Mutating a nanobody against an ascorbate-specific EIIA protein

The target is the ascorbate-specific PTS system EIIA component from Bacillota.

Target sequence: MLLDRVTLEDIEVNLKAEDWREAIQMSARLLLERGAIKESYIDGMIQSVENNGPYIVIAKHIALAHTRPEFGVIHGGLTFATLADGVAFGSDMFDPVKLIITLAATDSESHLEVLSELAEVLMDEEKVTRLIEANSSQAFYDELTKEG

Starting nanobody, numbered sequentially rather than by an antibody scheme: DVQLVESGGGLVQAGGSLRVSCAASGRGSVIPLMGWFRQAPGKEREFVAAILWINGVAYYADSVKGRFTISRDSAKNTVYLQMNSLKPEDTAVYYCAAQKYLDLAGLGNPDAYDYWGQGTQVTVSS

Modelled complex:
């Protein structure tokens, strides 16, 4: 279900960010530009990492950029961004971050469905490696939506 | 709505071990984050441990690292807290807590948790 809705417009590859703040800002821009989130949602994510550390880095090379919807979710969205040069977020176990998945959700049931489908992708380390190494949005999309 | 029920508390001697559990019931949805807080008499509720449901990554307060292990049984919607090398200062009511929306920045903040159990008493004697 989730993967049936992802389009090339939800994917950016090889973003060049100088630090983790810029990486979050750049990775969230597609949702901001389409009106799915307010600027305050991006600010909230950055402030949360500043205040509480890089807990959003959830696996080797992967951050799940998110915060609570009251910080500024207008409607649901999910985007994928790879980072050309990997970015340190301060996670001893999982840095550098090379893939940022940005999640905006408006209700708990759709939130849980998205997380369940992401878990299946994230459990497949070889698939994650191929996603990170994709050289175009189309290559990323093909790998993400590939069955099997 | 989700209901959380703790069990397994009790009295144990210092240096001993105890396992507490928290069963989630209600709608059969995946709960993105579940964890444990504790509250000793006259103290604020403090974070102990949490587990991320999607990949099983665990988070621990510094005071319990190396002594406590959080784990999950996804089939039963249950989390466990294995507490080893217990100290008298671990004496507290242990509360299971869960987030409705994932907020990993709020791991240590009770206000970031939407569902709470009734608590189970853990007492560590001399």
């Amino acid at each position: 279900m989730l993967l049936d809705r992802v389009t090339l417009e939800d994917i950016e590859v090889n973003l060049k960010a100088e630090d983790w703040r810029e990486a979050i800002q750049m990775s969230a821009r597609l949702l901001l530009e389409r009106g799915a989130i307010k600027e305050s949602y991006i600010d909230g994510m950055i402030q949360s990492v500043e205040n509480n550390g890089p807990y959003i880095v959830i696996a080797k090379h992967i951050a799940l950029a998110h915060t609570r919807p009251e910080f500024g979710v207008i409607h649901g969205g999910l985007t994928f961004a790879t980072l050309a040069d990997g970015v340190a977020f301060g996670s001893d176990m999982f840095d550098p971050v090379k893939l940022i998945i940005t999640l905006a959700a408006t209700d708990s049931e759709s939130h849980l469905e998205v997380l369940s489908e992401l878990a299946e992708v994230l459990m497949d380390e070889e698939k994650v490696t191929r996603l990170i190494e994709a050289n175009s949005s189309q290559a990323f999309y093909d790998e993400l939506t590939k069955e099997g | 709505d989700v209901q959380l029920v703790e069990s397994g508390g009790g009295l144990v001697q210092a240096g001993g071990s105890l396992r507490v559990s928290c069963a989630a019931s209600g709608r059969g949805s995946v709960i993105p984050l579940m964890g444990w807080f504790r509250q000793a008499p006259g103290k604020e509720r403090e974070f102990v441990a949490a587990i991320l449901w999607i990949n099983g990554v665990a988070y621990y307060a510094d005071s319990v690292k190396g002594r406590f292990t959080i784990s999950r049984d996804s089939a039963k919607n249950t989390v466990y807290l294995q507490m080893n090398s217990l100290k008298p200062e671990d004496t507290a009511v242990y509360y299971c807590a869960a987030q409705k929306y994932l907020d990993l920045a709020g791991l240590g903040n009770p206000d970031a948790y939407d569902y709470w159990g009734q608590g189970t008493q853990v007492t560590v004697s001399s």

All structures and mutation effects described here come from a model's predictions, and none is measured in an experiment.

The first trial, D103W/L104N, is predicted to diminish binding greatly. In the starting CDR3 loop, Asp103 lies against target Arg68, while Leu104 rests on target Tyr55 and His66 and hydrogen-bonds to that histidine through its backbone. The mutant has no reliable placement on the target. Removing a negative charge beside an arginine could hurt, as could putting a polar amide against aromatic rings, but the pair does not separate these causes. The starting sequence remains the working design.

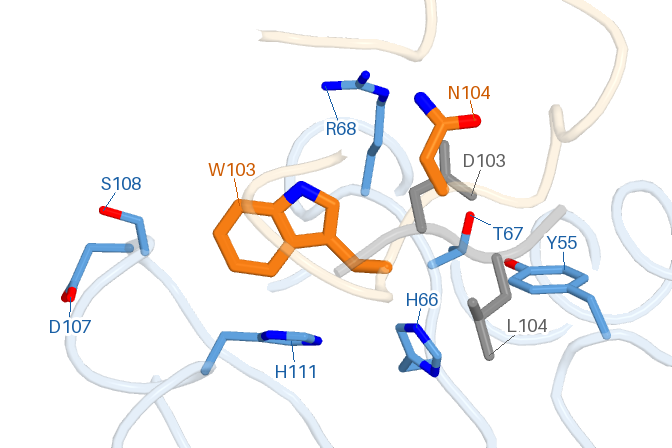
D103W/L104N near target Tyr55, His66 and Arg68, with old side chains in gray, new ones in orange and target residues in blue. Each close-up shows one of several predicted models, with close polar atoms joined by dashes; the text counts only contacts that most of the models share.

Trial 2 makes L104Q alone, and the predicted effect is strongly negative. Glutamine could in principle keep the backbone hydrogen bond to target His66, yet the model no longer settles on a bound arrangement. This suggests that the surface formed by target Tyr55 and His66 needs a nonpolar side chain here. The leucine stays.

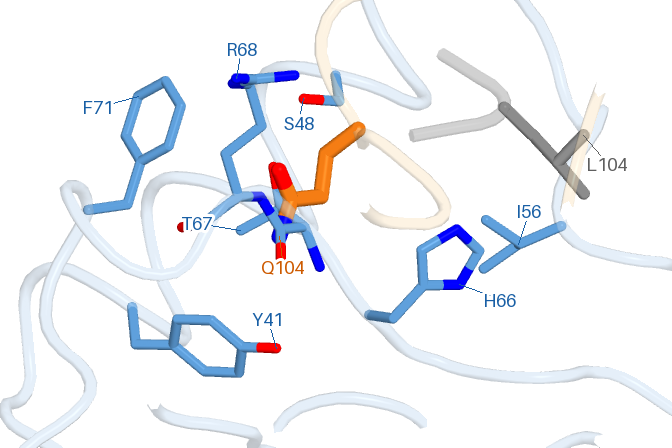
L104Q laid onto the earlier design's pose, near target Ile56, His66 and Thr67.

In trial 3, Y101D/L102H makes the nanobody far less likely to bind, by the model. Binder Tyr101 sits among target Pro69, Asp107, Ser108 and His111 and hydrogen-bonds to the target backbone. Its neighbor Leu102 touches target His66 and Leu115, with a backbone hydrogen bond to His111. The variant cannot be placed with confidence and is dropped. Its more polar side chains probably replace this packing poorly.

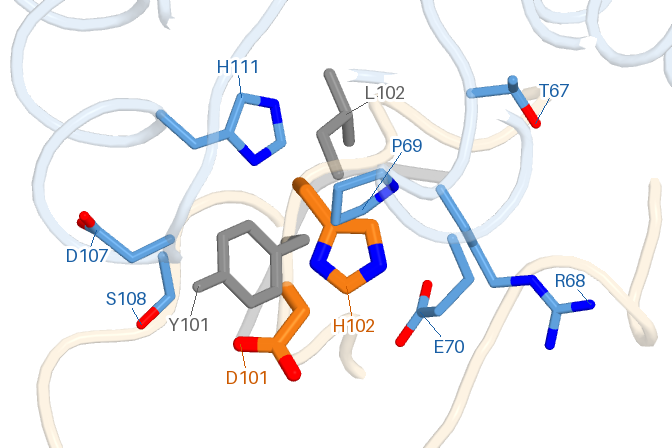
Y101D/L102H beside target Pro69, Asp107, Ser108 and His111.

Trial 4, I31K/K100V/L107R/A112E, is expected to reduce affinity. Beforehand, binder Ile31 grazes target Leu112, Lys100 lies on target Ser108, Leu107 meets target Tyr55, and the backbone of Ala112 hydrogen-bonds to target Arg68. Every mutation alters charge, and without a dependable structure for the variant, none can be singled out. The working design is unchanged.

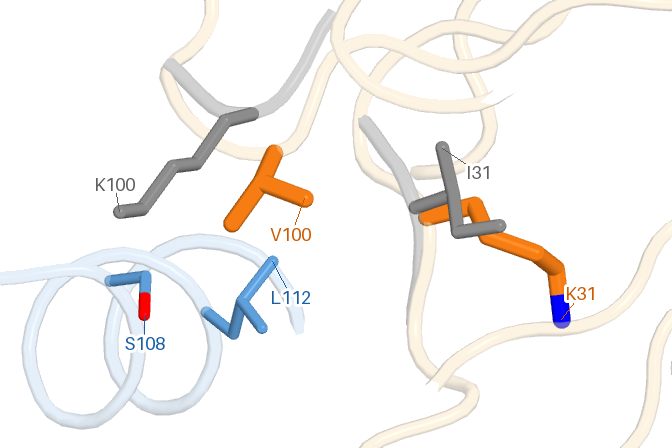
K100V and I31K with target Ser108 and Leu112.

Trial 5, L104I/L107F, is predicted to boost binding. Ile104 keeps the contacts with target Tyr55 and His66, including the backbone hydrogen bond, which fits the need for a nonpolar residue there. Phe107 takes over the contact with target Tyr55, while binder Ala105 loses touch with target Ser48. An aromatic ring may offer the tyrosine a broader surface than leucine does, although this trial cannot divide the credit. Both mutations enter the working design.

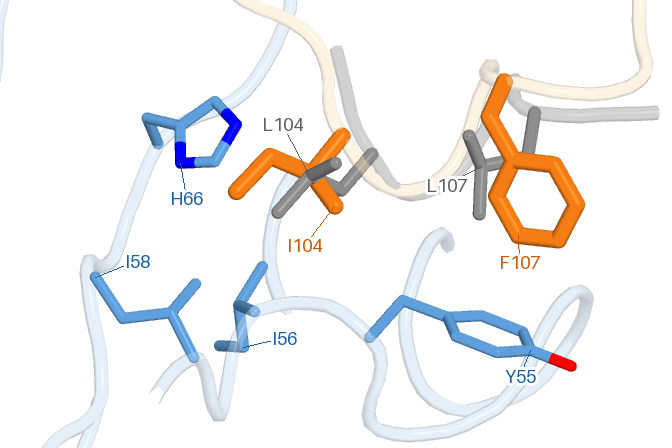
L104I/L107F against target Tyr55, Ile56, Ile58 and His66.

With K100D, in trial 6, the nanobody is predicted to bind more tightly. Lysine merely rests against target Ser108, whereas aspartate hydrogen-bonds to it, a natural pairing of carboxylate and hydroxyl. Elsewhere, binder Trp53 gains contact with target Ser116 and Ala119, and binder Val57 with target Phe94, while Tyr101 loses its packing and hydrogen bond with target Thr106. The benefit may come from the new bond, the wider adjustment or both. Asp100 is carried forward.

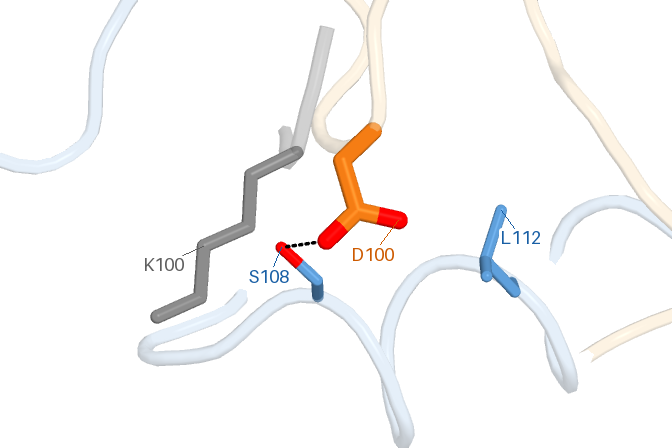
K100D beside target Ser108 and Leu112.

Trial 7, V30H/A105H, leaves predicted binding about the same. His30 forms a hydrogen bond to target Ser116, which valine only brushes. Binder Ala105 touches just Asn52 of the target, but His105 also reaches Ser48, Val49, Tyr55 and Ile56 and hydrogen-bonds to the target backbone at Gly53 and Tyr55. Binder Asp103 gains a salt bridge to target Arg68 as well. The contacts do not explain why this richer interface brings no gain, and neither mutation is kept.

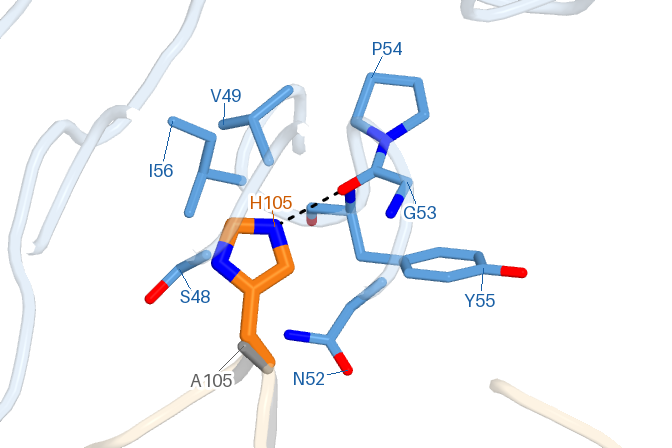
A105H among target Ser48, Val49, Asn52, Gly53, Tyr55 and Ile56.

For trial 8, I54G/Y59W/Y101F/F107Y, the predicted effect is large and negative. In the working design, Ile54 covers target Leu118, Ala119 and Leu122, Tyr59 and Phe107 both meet target Tyr55, and Tyr101 hydrogen-bonds to the backbone of target Ala105. Glycine removes a hydrophobic side chain, Phe101 lacks the tyrosine hydroxyl, and both partners of target Tyr55 grow. Any of these could matter, but no trustworthy complex emerges to show which. The set is discarded.

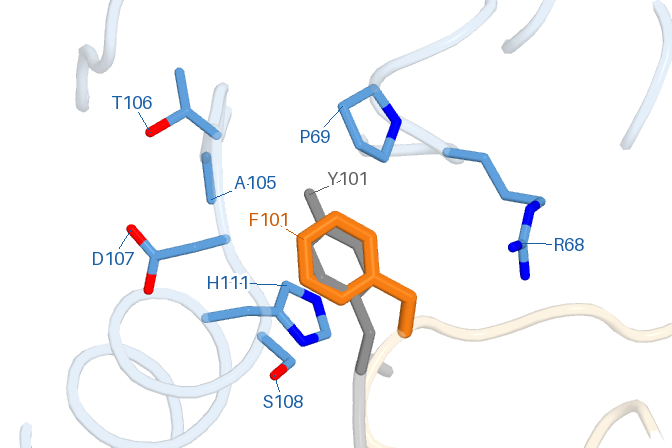
Y101F near target Pro69, Ala105, Asp107 and His111.

Trial 9, G28T/I31K/I54M/A105G, is expected to enhance affinity. Thr28 comes into glancing contact with target Leu112, and Lys31, like the isoleucine it replaces, has no stable partner. Met54 stays on target Leu118 and Ala119 but leaves Leu122, and binder Trp53 loses target Ala119. Gly105 exchanges packing on target Asn52 for a backbone hydrogen bond to it. A flexible methionine may suit the hydrophobic patch, or glycine may let the loop settle, but neither is tested alone. All four join the working design.

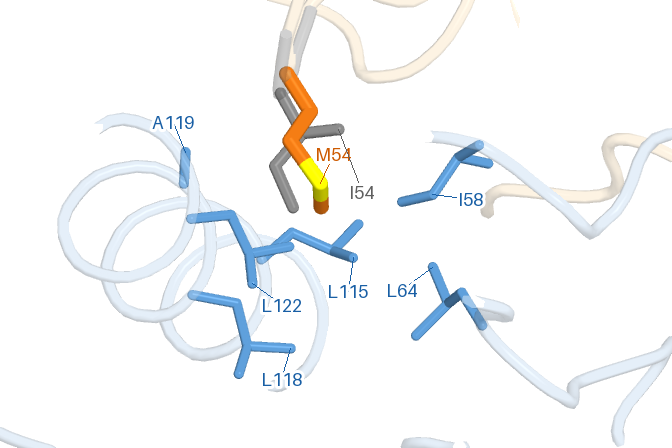
I54M beside target Ile58, Leu115, Leu118, Ala119 and Leu122.

Trial 10, G105L, is predicted to diminish binding sharply. Leucine spreads over target Ser48, Val49, Asn52, Tyr55 and Ile56, but the backbone hydrogen bond to Asn52 disappears. Bulk alone is an unlikely explanation, since histidine is tolerated here in trial 7, albeit in another background. Histidine makes hydrogen bonds of its own, so leucine may be covering polar groups without offering them a partner. Glycine is retained.

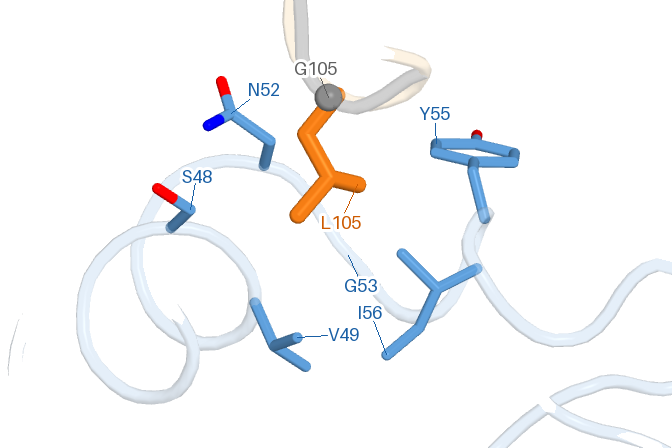
G105L among target Ser48, Val49, Asn52, Tyr55 and Ile56.

In trial 11, the T28H/L102N variant is much less likely to bind, by the model, and is set aside. Its position on the target is uncertain. Binder Thr28 only skims target Leu112, whereas Leu102 is seated against target His66 and Leu115. Swapping that leucine for a polar amide is therefore the likelier cause, in line with trial 3.

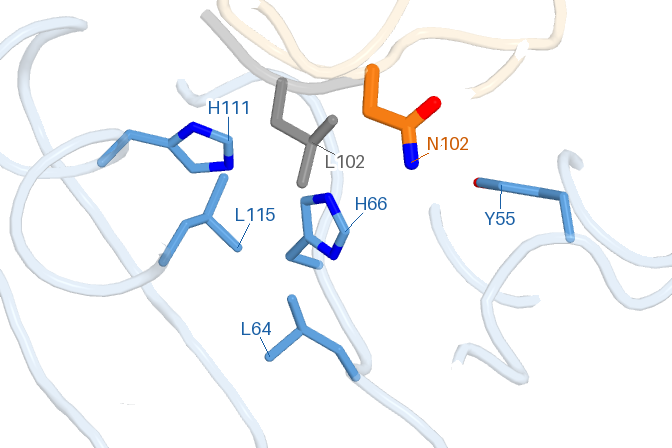
L102N near target Leu64, His66, His111 and Leu115.

Trial 12, F107L, is expected to reduce affinity greatly. It removes the ring that lies on target Tyr55, and the model loses confidence in how the proteins meet. This single mutation supports the value of an aromatic contact here. Leucine does reach the same tyrosine in the starting design, so the size of the penalty may depend on the other mutations acquired since. Phe107 stays.

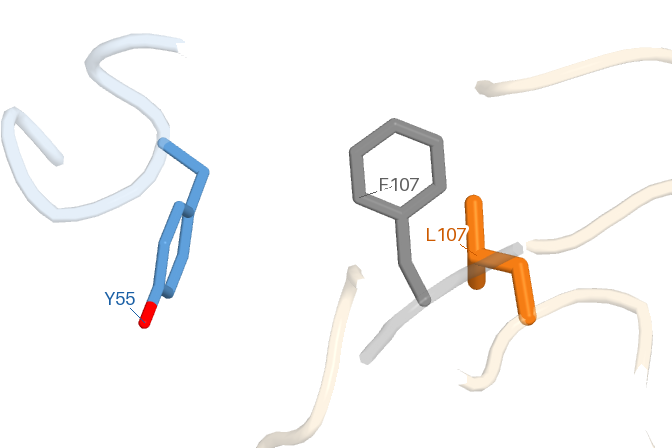
F107L with target Tyr55.

With Y59F/L102M, in trial 13, the nanobody is predicted to bind far more weakly. Binder Tyr59 by now both touches target Tyr55 and hydrogen-bonds to its backbone, and phenylalanine has no hydroxyl for such a bond. Methionine keeps position 102 nonpolar but lacks the branched shape that leucine presents to target His66 and Leu115. No reliable complex is available to distinguish these losses, and both mutations, conservative as they look, are rejected.

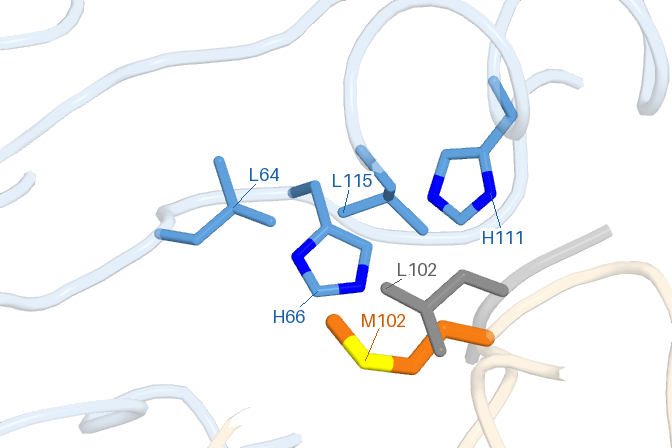
L102M beside target Leu64, His66, His111 and Leu115.

Trial 14, V30P/N55S/Y101R/L102I, has a strongly negative predicted effect. Pro30 remains peripheral, and Ser55 preserves the hydrogen bond that binder Asn55 makes to the backbone of target Ile58. Arg101 keeps target Pro69 and forms a salt bridge with Glu70, but gives up the tyrosine's other contacts and brings its positive charge close to target Arg68. Ile102 still meets target His66 and Leu115, yet loses the backbone hydrogen bond to His111. The CDR3 changes look the more costly, and nothing is carried forward.

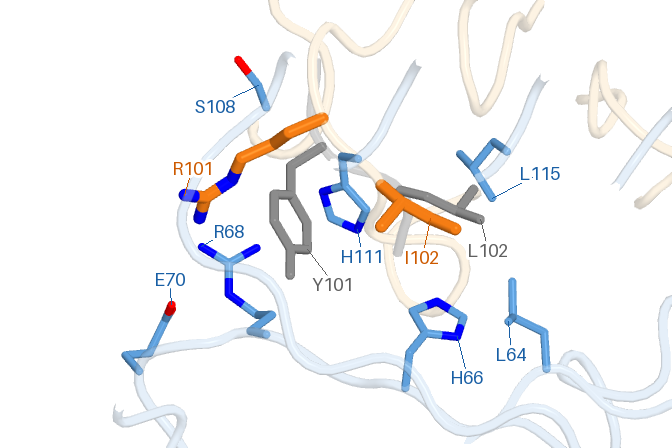
Y101R/L102I with target His66, Arg68, Glu70, His111 and Leu115.

Trial 15, M54F/I104L/G108R/A112Y, is predicted to diminish binding. Phe54 keeps target Ala119 and trades Leu118 for Ile58 and Leu122, while Leu104 reproduces the isoleucine's contacts. From positions with no lasting contact before, binder Arg108 hydrogen-bonds to target Tyr55 and the backbone of Asn52, and Tyr112 leans on target Arg68. However, binder Tyr59 loses its hydrogen bond to the target backbone. That loss may contribute, but the contacts give no clear cause. The working design stands.

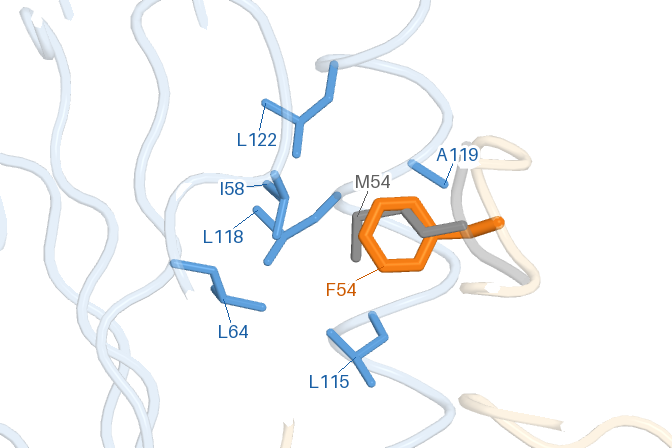
M54F near target Ile58, Leu118, Ala119 and Leu122.

In trial 16, Y59N/Y101R is expected to reduce affinity by a wide margin. Asn59 still touches target Tyr55 but no longer bonds to its backbone. Arg101 retains only target Asp107, abandoning Pro69, Ala105 and His111 and the hydrogen bond to the target backbone. Gains elsewhere, including a salt bridge from binder Asp103 to target Arg68, apparently cannot compensate. Both tyrosines are kept.

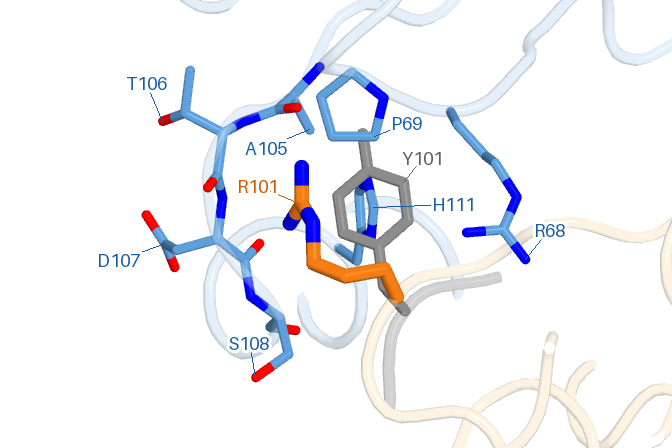
Y101R among target Arg68, Pro69, Ala105, Asp107 and His111.

Trial 17, Y101S/L102V, gives a nanobody predicted to bind much more weakly. Ser101 loses the tyrosine's contacts and scarcely reaches target Ser108. Val102 leaves target His66 and His111 and lies on Leu112 and Leu115, and the nanobody shifts on the target. The smaller side chains seem unable to hold the loop in place, and they are not adopted.

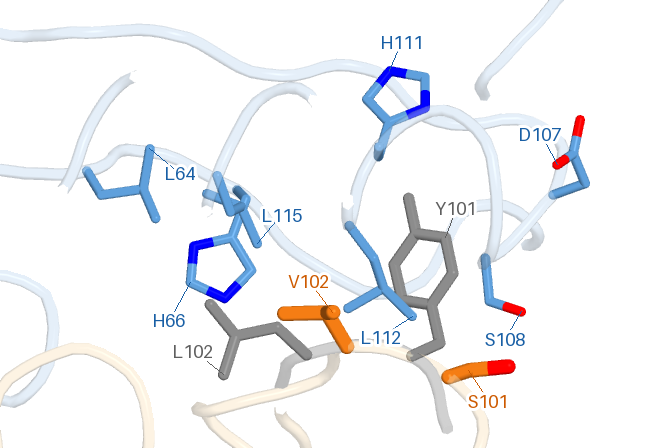
Y101S/L102V near target His66, Ser108, His111, Leu112 and Leu115.

The best design overall is the working design from trial 9, carrying G28T/I31K/I54M/K100D/L104I/A105G/L107F. It is predicted to bind far more tightly than the start, with a confidently modelled interface.

Final sequence: DVQLVESGGGLVQAGGSLRVSCAASGRTSVKPLMGWFRQAPGKEREFVAAILWMNGVAYYADSVKGRFTISRDSAKNTVYLQMNSLKPEDTAVYYCAAQDYLDIGGFGNPDAYDYWGQGTQVTVSS

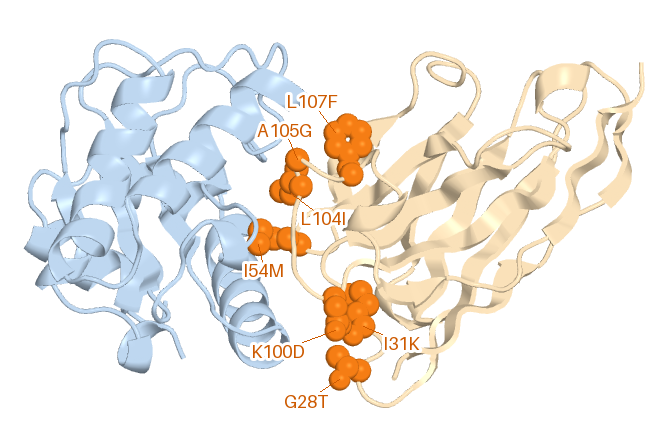
The final complex, with the target in pale blue, the binder in pale orange and side chains that differ from the start as orange spheres.

The predictions favor a binder whose CDR3 presents closely fitted aromatic and nonpolar side chains. This means tyrosine at 101 against target Pro69, Ala105, Asp107 and His111, leucine at 102 on target His66 and Leu115, isoleucine or perhaps leucine at 104 on target Tyr55 and His66, and phenylalanine at 107 on that same tyrosine. Around this core, they favor aspartate over lysine at 100, near target Ser108, and glycine at 105, whose backbone bonds to target Asn52. In CDR2, the preferred design keeps Tyr59 bonded to the backbone of target Tyr55 and places a hydrophobic residue, methionine, at 54 against target Leu118 and Ala119.

The predictions disfavor polar amides at binder position 104 and, in the final background, leucine at 105 or 107. Every variant that replaces Tyr59, Tyr101 or Leu102 is also predicted to bind much more weakly, although none of these residues is changed alone. Extra contacts and salt bridges do not reliably help, so the model favors preserving the core packing and backbone hydrogen bonds over simply enlarging the interface.